Reading a nanobody interface on a YtkA-like domain, one mutant at a time

The target is a YtkA-like domain-containing protein from Rhodobacterales, and the binder is a nanobody of 120 residues. No binding was measured here: structures and effects alike come from a structure prediction model. Residues are numbered sequentially along each chain, not by an antibody scheme.

Target sequence: MHWLLLVLLSIFALPDTAGAMDAIGKVRRERPADLDASTTVATRYGTLQASYETDFPELPLNSVHTWRLSLQDKNGLPVVGADIDLTADMPEHLHGMTTTPLIQESDTPGLYLVRGMNFHMPGYWEVTLDISGAGSRHLLRFNLIVGESQRAPEGRKADES
Starting nanobody: QVQLQESGGGLVQPGGSLRLSCAASGSDARVYVMGWYRQAPGKQREQVATITLTGKTKYADSVKGRFTISRDNAKNTVYLQMNSLKPEDTAVYYCNAHSLDYEGDGDESWGQGTQVTVSS

Predicted complex (target, then binder):
């Protein structure tokens, strides 16, 4: 008396395709029509707020630079000791930032220096932060437009108010 | 909405091994962080291990050196290899995932849990 284990080995037929969907689960998508590109973002219930600043009036294209990233809790107090993981990609192009930034907490409470930011293509970028501190985990996303300020739509004049 | 399907729990003797699996499905949302938590009777749920999209891992001190978390990003699947199991590892193990919706709002999903029992 033998019995088949009907447990067929799960079929892993496609580990090597380019579609492994680029290994990070990316799906090509268009930028939202009502894009919010604020430099300040918060979790849904305001439990964490993040803001970034740079030394540049516009995000530089193809230039390695530093973000000054500020974290505050729901009471507006600085979040110290956070462990931050950052990813950046272009949803319309299915590829991401080619550098891996170094993130270090500064001497100013709640301020983190993100060294090695580089946006090598103009267009829509998403920067996602995975932030862990004091037993809480937060995901936040900045939406960025890089290198498009000089490509104003044809027929639109600046300063229309 | 991400749905989590766990497998691999069961009864094992002390010193044995188990491998837990959890697959995320039902959404096009990117799953940035996956992990395992556990809850023993009468205790609070505790983090066991987490892993990010970039492969950065964290472990509870009680499992370091015995448990290994890994993930297959293409399949949105996380694994927990549990070696040298002890009676104190007995718990319901829950899969957890963190994702963002289209509008950029954070979303957290939990599995139903799988029982791991370490007993002679």
């Amino acid at each position: 008396m033998h019995w088949l284990l009907l447990v067929l080995l799960s079929i892993f037929a496609l580990p090597d395709t380019a579609g492994a969907m680029d290994a990070i689960g990316k799906v090509r998508r268009e930028r939202p029509a009502d894009l919010d590109a604020s430099t300040t973002v918060a979790t849904r219930y305001g439990t964490l707020q993040a803001s970034y600043e740079t030394d540049f009036p516009e995000l530089p294209l193809n230039s390695v630079h530093t973000w000054r990233l500020s974290l505050q809790d729901k009471n507006g107090l600085p979040v110290v000791g956070a462990d931050i993981d950052l990813t950046a990609d272009m949803p319309e192009h299915l590829h991401g930032m080619t550098t891996t930034p170094l993130i270090q907490e500064s001497d100013t409470p709640g301020l983190y220096l993100v060294r090695g930011m580089n946006f090598h293509m103009p267009g829509y970028w998403e920067v996602t932060l995975d932030i862990s501190g004091a037993g809480s985990r937060h995901l936040l996303r900045f939406n960025l437009i890089v290198g498009e300020s000089q490509r104003a739509p044809e027929g639109r004049k600046a300063d229309e108010s | 909405q991400v749905q989590l399907q766990e497998s691999g729990g069961g009864l094992v003797q002390p010193g044995g091994s188990l491998r837990l699996s959890c697959a995320a499905s039902g959404s096009d949302a990117r799953v940035y962080v996956m992990g395992w938590y556990r809850q023993a009777p009468g205790k609070q749920r505790e983090q066991v291990a987490t892993i990010t999209l970039t492969g950065k891992t964290k472990y509870a001190d009680s499992v370091k050196g015995r448990f290994t978390i890994s993930r297959d990003n293409a399949k949105n699947t996380v694994y927990l290899q549990m070696n040298s199991l002890k009676p104190e590892d007995t718990a319901v193990y829950y899969c957890n995932a963190h994702s963002l919706d289209y509008e950029g709002d954070g979303d957290e999903s939990w599995g139903q849990g799988t029982q791991v029992t370490v007993s002679s």

In the starting model, the nanobody lays all three CDRs across target strands and nearby loops. In CDR1, R30 forms a salt bridge with the target's D89, Y32 hydrogen-bonds to T128 and rests against T128 and L139, and V33 lies against D130 and R137. In CDR2, T50 hydrogen-bonds to R137, T52 and T54 to D85, while K56 and K58 form salt bridges with D83 and L53 meets I24. In CDR3, H98 and L100 cover L139 and its neighbors, D101 pairs with R44, D105 leans on R44, and the backbones of Y102 and G106 hydrogen-bond to R141 and R44. Each mutant below is compared with the running best, which at first is this design.

1. What happens with G104E, which puts a long, acidic side chain in CDR3 where glycine only grazes the target's R141? Prediction: the mutant is far less likely to bind, by the model, and the running best stays. The model settles on no pose it trusts, so no new contacts can be read. An acid might have been expected to suit R141, so the likelier problem is the added bulk.

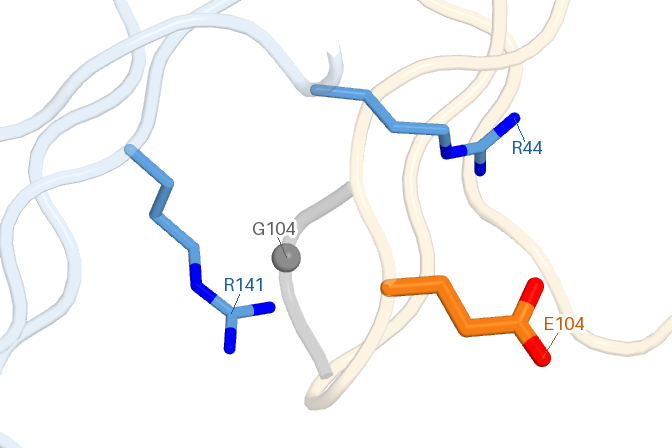
Close-up of G104E laid onto the earlier design's pose, with the old residue gray, the new one orange and the target's R44 and R141 blue. These views use one predicted model apiece and draw its polar contacts as dashes; the text goes by what most predictions agree on, which may be fewer bonds.

2. Can CDR3 take D101V + Y102D + D107S together? D101 holds a salt bridge with the target's R44, Y102 gives a backbone hydrogen bond to R141, and D107 has no steady contact. Prediction: the combined effect is negative, and the running best is unchanged. Again there is no reliable pose to inspect. Valine cannot form a salt bridge with R44, which may contribute, but the three swaps are not separated.

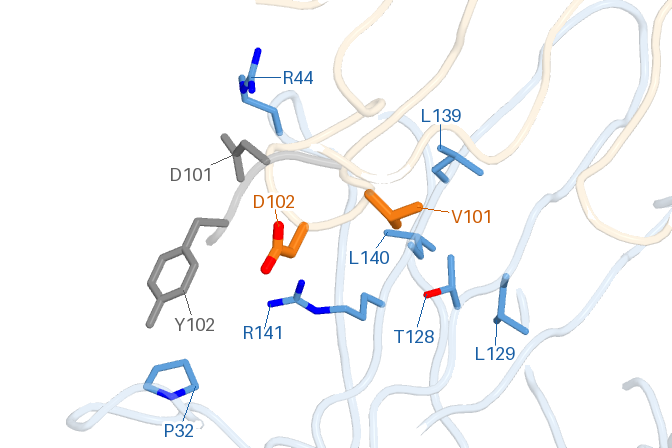
Close-up of D101V and Y102D laid onto the earlier design's pose, near the target's R44, L139 and R141.

3. Does trimming a greasy side chain matter in L53V? L53, in CDR2, rests against the target's I24. Prediction: the swap is beneficial, and this mutant becomes the running best. V53 now sits against T87 instead of I24. Because it is a single swap, the effect belongs to it, but one small contact traded for another does not explain the gain.

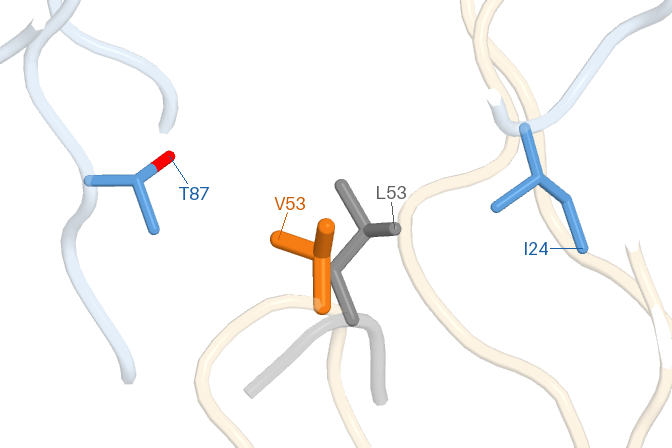
Close-up of L53V beside the target's I24 and T87.

4. How do A29P + T50F + G106F fare when combined? A29 in CDR1 has no steady contact, T50 in CDR2 touches R137 lightly, and G106 in CDR3 makes a backbone hydrogen bond to R44. Prediction: this mutant is far less likely to bind, by the model, so it is dropped. No trustworthy pose emerges. Two large aromatic rings replacing small residues may crowd the interface, though no single swap can be blamed.

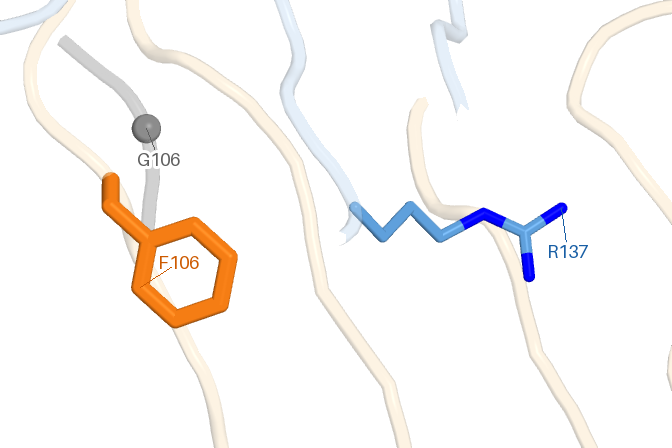
Close-up of G106F laid onto the earlier design's pose, with the target's R137.

5. Is there anything to gain from V31I, one extra carbon on a CDR1 residue that has no steady target contact? Prediction: the swap is neutral, and the running best is kept. I31 finds no steady contact either. The pose shifts a little, and T52 and D105 lose their packing against D85 and R44. Valine and isoleucine are so alike that a small effect is unsurprising.

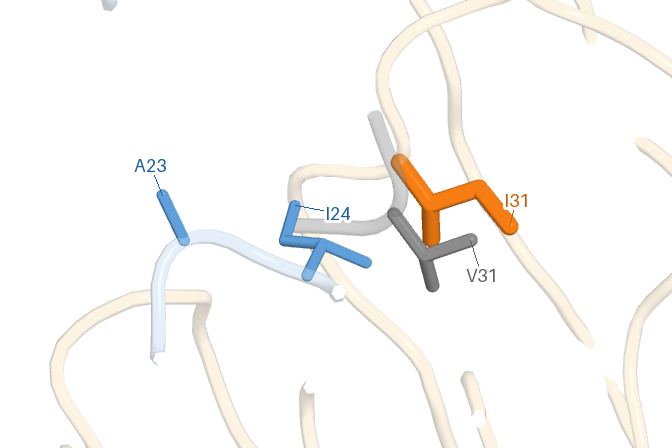
Close-up of V31I near the target's A23 and I24.

6. What do T54S + G104N + G106S do as a set? T54 hydrogen-bonds to the target's D85 and leans on T87, G104 brushes R141, and G106 gives its backbone hydrogen bond to R44. Prediction: the set is deleterious, and the running best stays. N104's side chain does gain a hydrogen bond to the backbone of R141, but S54 keeps only light contact with D85 and T87, S106 only grazes R44 and L139, and L100 loses T128. Serine is smaller than threonine, so weaker contact at 54 is one plausible cost.

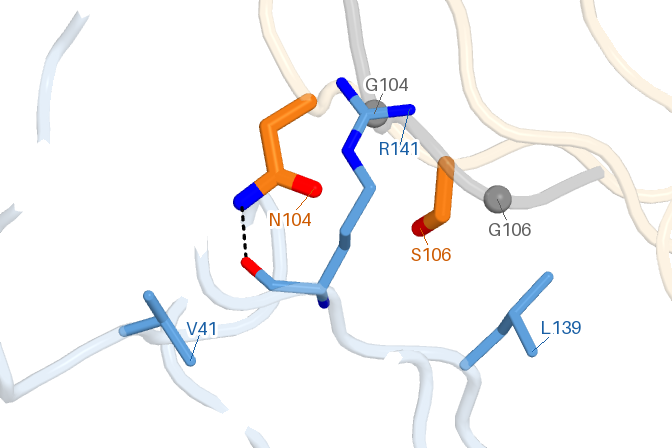
Close-up of G104N and G106S near the target's V41, L139 and R141.

7. Could a new positive charge help, in D28I + Y32R + T54S? D28 has no steady contact, Y32 hydrogen-bonds to T128 and packs against T128 and L139, and T54 holds D85 and T87. Prediction: the mutant is much less likely to bind, by the model, and is not carried forward. I28 reaches I24 and shares a backbone hydrogen bond with G25, A29 gains V27, and R32 forms a salt bridge with D89. But R30 loses its own bridge to D89, T52 lets go of D85, and S54 only skims T87. The new charge seems to replace an existing pairing rather than add one.

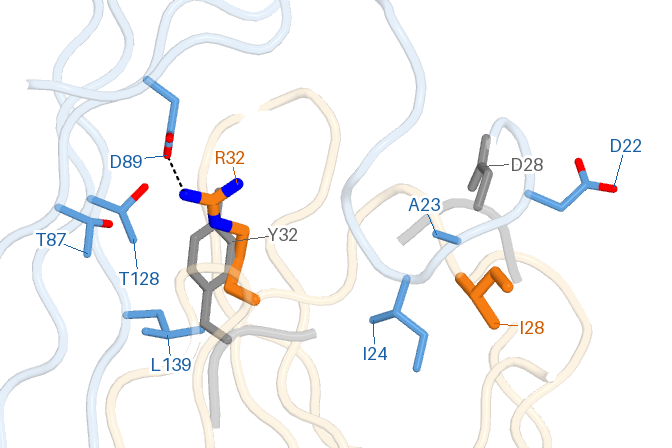
Close-up of D28I and Y32R near the target's I24, D89, T128 and L139.

8. What about S27I + T50G + D101L, one swap in each CDR? S27 has no steady contact, T50 touches R137 lightly, and in this running best D101 only grazes R44 and R141. Prediction: the effect is strongly negative, and the running best remains. The model offers no dependable pose. Leucine removes a negative charge that sits near two arginines, a possible factor, but the swaps cannot be told apart.

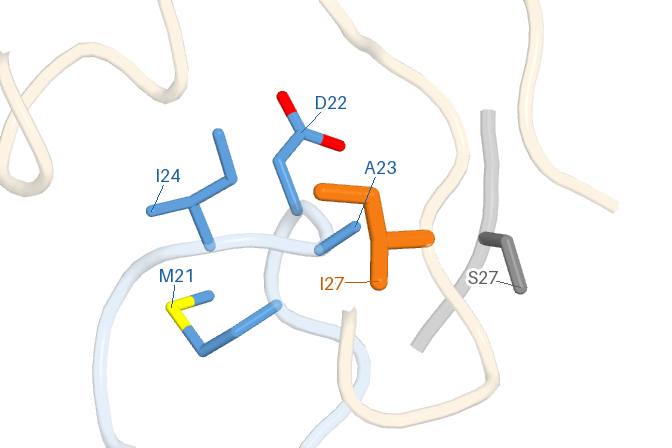
Close-up of S27I laid onto the earlier design's pose, near the target's D22, A23 and I24.

9. Does an acid work at position 52, in D28I + V31M + T52D? D28 and V31 have no steady contacts, while T52 hydrogen-bonds to and packs against the target's D85. Prediction: this mutant is far less likely to bind, by the model, and is set aside. No pose is reliable enough to describe. D52 would bring a negative charge toward the negative D85, so repulsion is a reasonable suspect, though not an isolated one.

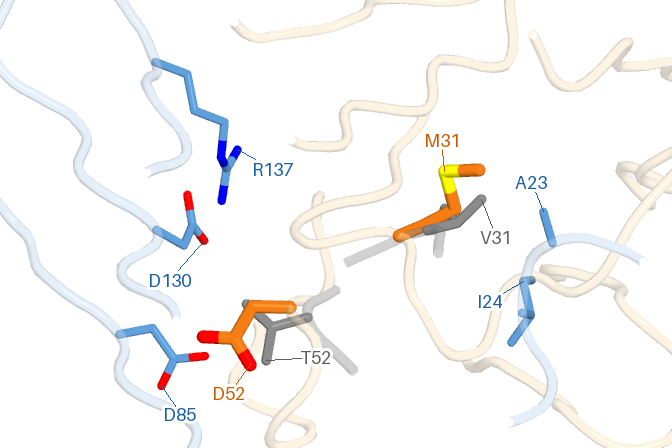
Close-up of V31M and T52D laid onto the earlier design's pose, near the target's I24, D85 and R137.

10. Does the hydroxyl of Y32 matter, in D28T + Y32F + G106S? D28 is without steady contact, Y32 hydrogen-bonds to T128 and packs against T128 and L139, and G106 has its backbone hydrogen bond to R44. Prediction: the combination is beneficial, and all three swaps enter the running best. F32 loses the hydrogen bond but still covers T128 and L139. T28 touches nothing steadily, S106 only brushes L139, and D105 no longer leans on R44. Keeping an aromatic ring at 32 probably helps the mutant tolerate these losses, but the contacts do not show where the gain comes from.

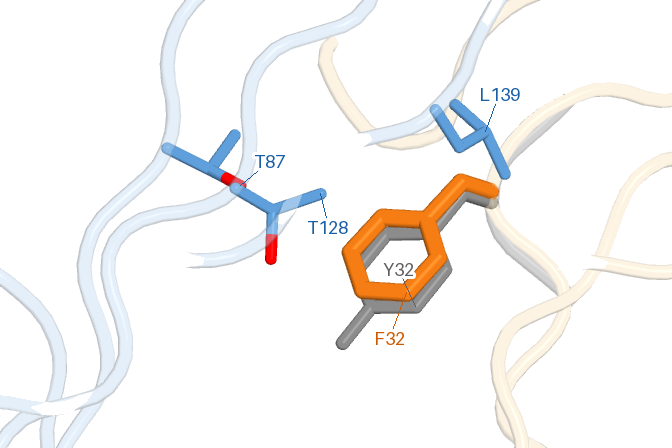
Close-up of Y32F near the target's T87, T128 and L139.

11. Can CDR1 be rebuilt with G26S + R30H + V31W? G26 has no steady contact, R30 bridges to the target's D89 despite the nearby positive R29, and V31 just reaches I24. Prediction: the mutant is much less likely to bind, by the model, and the running best stands. The pose is too uncertain to read. Histidine is usually less positively charged than arginine, so it may serve D89 less well, but three swaps changed at once.

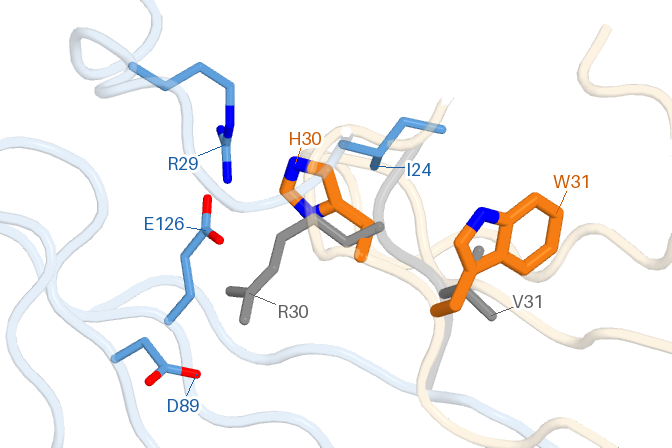
Close-up of R30H and V31W laid onto the earlier design's pose, near the target's I24, R29 and D89.

12. What if position 53 goes back to leucine, as V53L? V53 now has only light contact with the target's T87. Prediction: the effect is negative, and valine stays. L53 packs more fully against T87, and D105 even gains a salt bridge with R44. The contacts would suggest the reverse result, so they do not explain it, but it agrees with the earlier swap in the other direction.

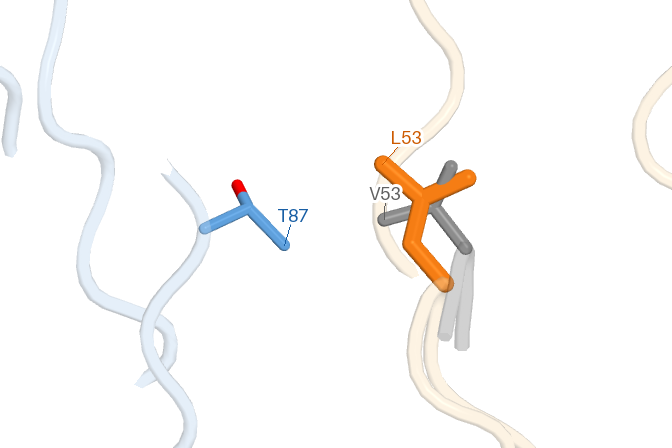
Close-up of V53L beside the target's T87.

13. Can R30 be replaced by a greasy residue, in S27P + R30L + S99I? S27 grazes the target's D22, R30 bridges to D89, and S99 grazes L139. Prediction: the mutant is far less likely to bind, by the model, and is not kept. P27 and L30 have no steady contacts, and I99 still only grazes L139. T50 gains a hydrogen bond to R137 and K58 a salt bridge with D85, but K56 loses its bridge to D83. Leucine carries no charge to pair with D89, a likely part of the cost.

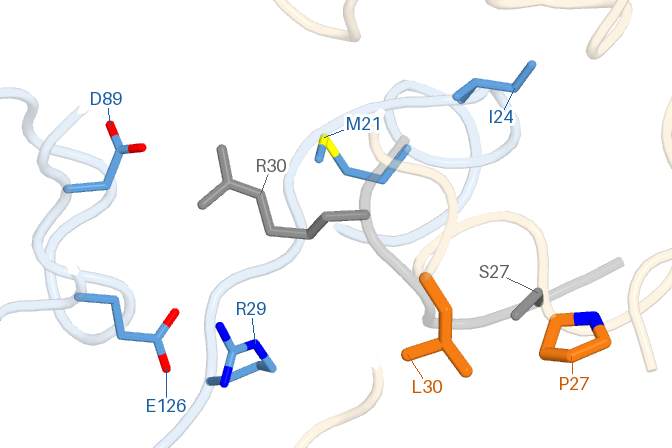
Close-up of S27P and R30L near the target's I24, R29 and D89.

14. Is histidine needed at position 98, or will H98M do? H98, in CDR3, packs against the target's R137 and L139. Prediction: the swap is neutral, and the running best keeps its histidine. M98 covers the same two residues, while T50 gains a hydrogen bond to R137 and D105 a salt bridge with R44 as the pose shifts. The shared packing probably explains why so little changes.

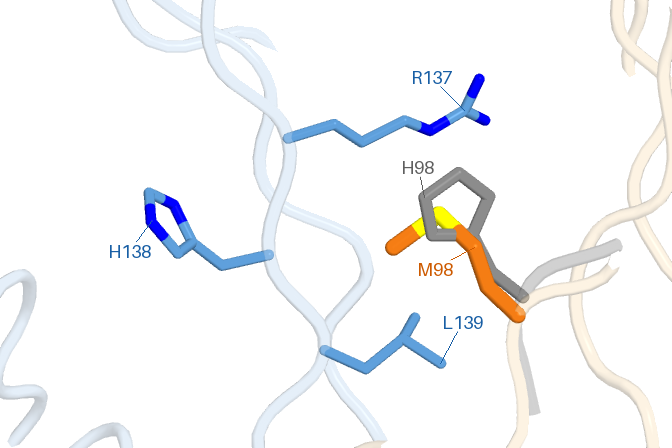
Close-up of H98M near the target's R137 and L139.

15. What do A29F + T52S + H98L do together? A29 has no steady contact, T52 lightly touches D85, D130 and R137, and H98 packs against R137 and L139. Prediction: the mutant is more likely to bind, by the model, and all three swaps are carried forward. S52 hydrogen-bonds to D85, L98 keeps the packing of H98, F29 just reaches I24, and T50 hydrogen-bonds to R137. The added polar contacts are a plausible source of the gain, which cannot be assigned to one swap.

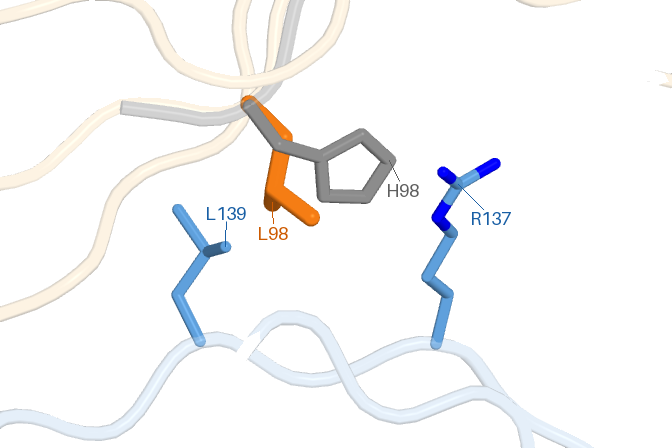
Close-up of H98L near the target's R137 and L139.

16. Does reversing a charge work, in G26K + R30E + L100F? The binder's G26 brushes the target's G19, R30 bridges to D89 while lying against the target's positive K26, and L100 covers L139 and R141. Prediction: the effect is negative, and the running best stays. E30 bridges to R29 and R141 but sits near the negative E126, and the binder's new K26 has no steady contact. F100 spreads over T128, L139, L140 and R141, and D101 regains R44, yet Y102 loses R29 and its backbone bond to R141, and K58 loses S132. Glutamate cannot replace arginine's pairing with D89, a likely cost.

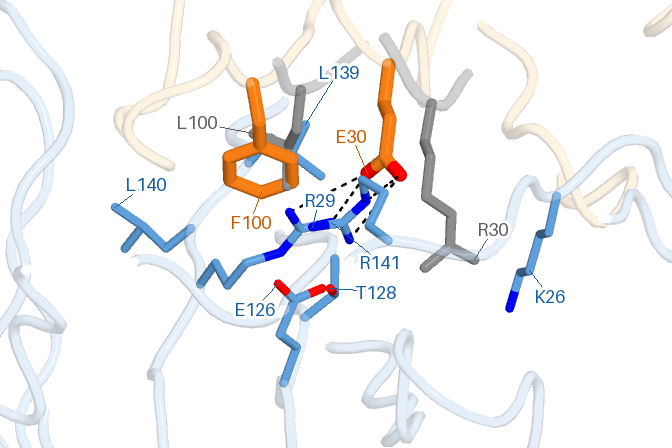
Close-up of R30E and L100F near the target's R29, E126, L139 and R141.

17. Is there room for larger side chains, in F29M + V31F + S52Y? F29 lightly touches the target's I24, V31 packs against it, and S52 hydrogen-bonds to D85. Prediction: the mutant is far less likely to bind, by the model, and the running best is unchanged. No credible pose results. Tyrosine is much larger than serine and may not fit at 52, but the swaps are not separated.

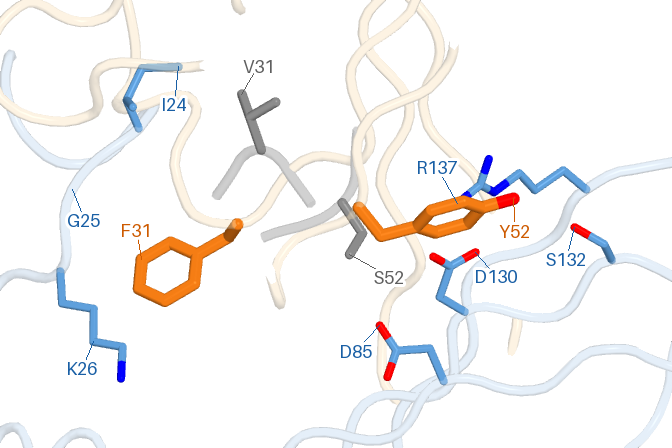
Close-up of V31F and S52Y laid onto the earlier design's pose, near the target's I24, D85 and R137.

18. What becomes of the charged contacts in R30Y + S52D + K58R? R30 bridges to the target's D89, S52 hydrogen-bonds to D85, and K58 bridges to D83 and hydrogen-bonds to S132. Prediction: the combination is strongly deleterious, and the running best stays. The nanobody adopts a different pose, in which Y30 only skims R29, D52 hydrogen-bonds to T87, and R58 keeps the bridge to D83. Tyrosine has no positive charge to offer D89, one likely reason among several.

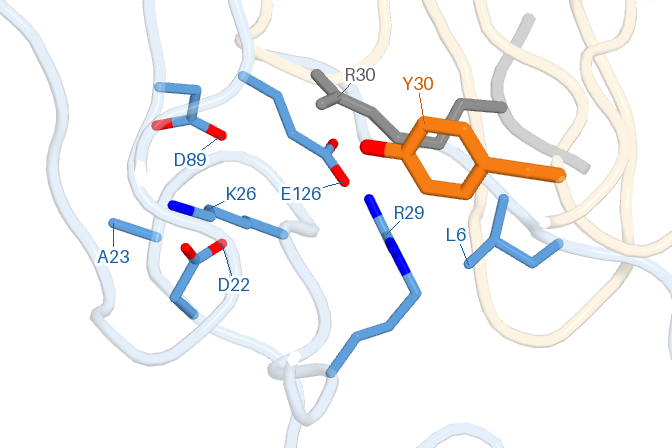
Close-up of R30Y near the target's K26, R29, D89 and E126.

The best design overall is therefore the mutant from paragraph 15. It carries D28T, A29F, Y32F, T52S, L53V, H98L and G106S, and is predicted to be far more likely to bind than the starting nanobody.

Final nanobody: QVQLQESGGGLVQPGGSLRLSCAASGSTFRVFVMGWYRQAPGKQREQVATISVTGKTKYADSVKGRFTISRDNAKNTVYLQMNSLKPEDTAVYYCNALSLDYEGDSDESWGQGTQVTVSS

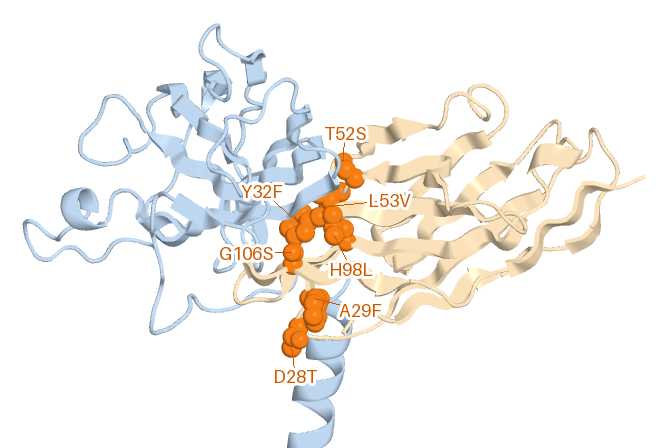
The whole final complex, target pale blue and binder pale orange, with the side chains that differ from the start shown as orange spheres.

What does this target want from a binder? The predictions favor positive side chains facing its acidic strand: R30 toward D89, and K56 and K58 toward D83. Histidine, leucine, glutamate and tyrosine at 30 all appear in losing mutants, though never alone. Between those charges, small hydroxyl residues suit the site: S52 and T54 hydrogen-bond to D85, and T50 to R137. Aspartate at 52 loses in both of its combinations, so an acid there is best avoided, as is a bulky tyrosine.

Around L139, the predictions favor greasy or aromatic cover: F32, L98 and L100. Position 98 is forgiving, since methionine does about as well as histidine there. Near I24, V31 is a sound choice; isoleucine is neutral, while methionine, tryptophan and phenylalanine appear only in losing groups. Valine at 53 has the cleanest support, having been tested alone in both directions, even though its contacts do not say why.

In CDR3, glycine at 104 is worth keeping: glutamate alone is strongly unfavorable, and asparagine loses in company. Y102 contributes a backbone hydrogen bond to R141 and packing on R29. Serine at 106 appears in both a winning and a losing group, so its own effect stays open. Overall, the predictions favor keeping the charge pairs, covering L139, and avoiding extra bulk or acids in CDR2 where small hydroxyls sit.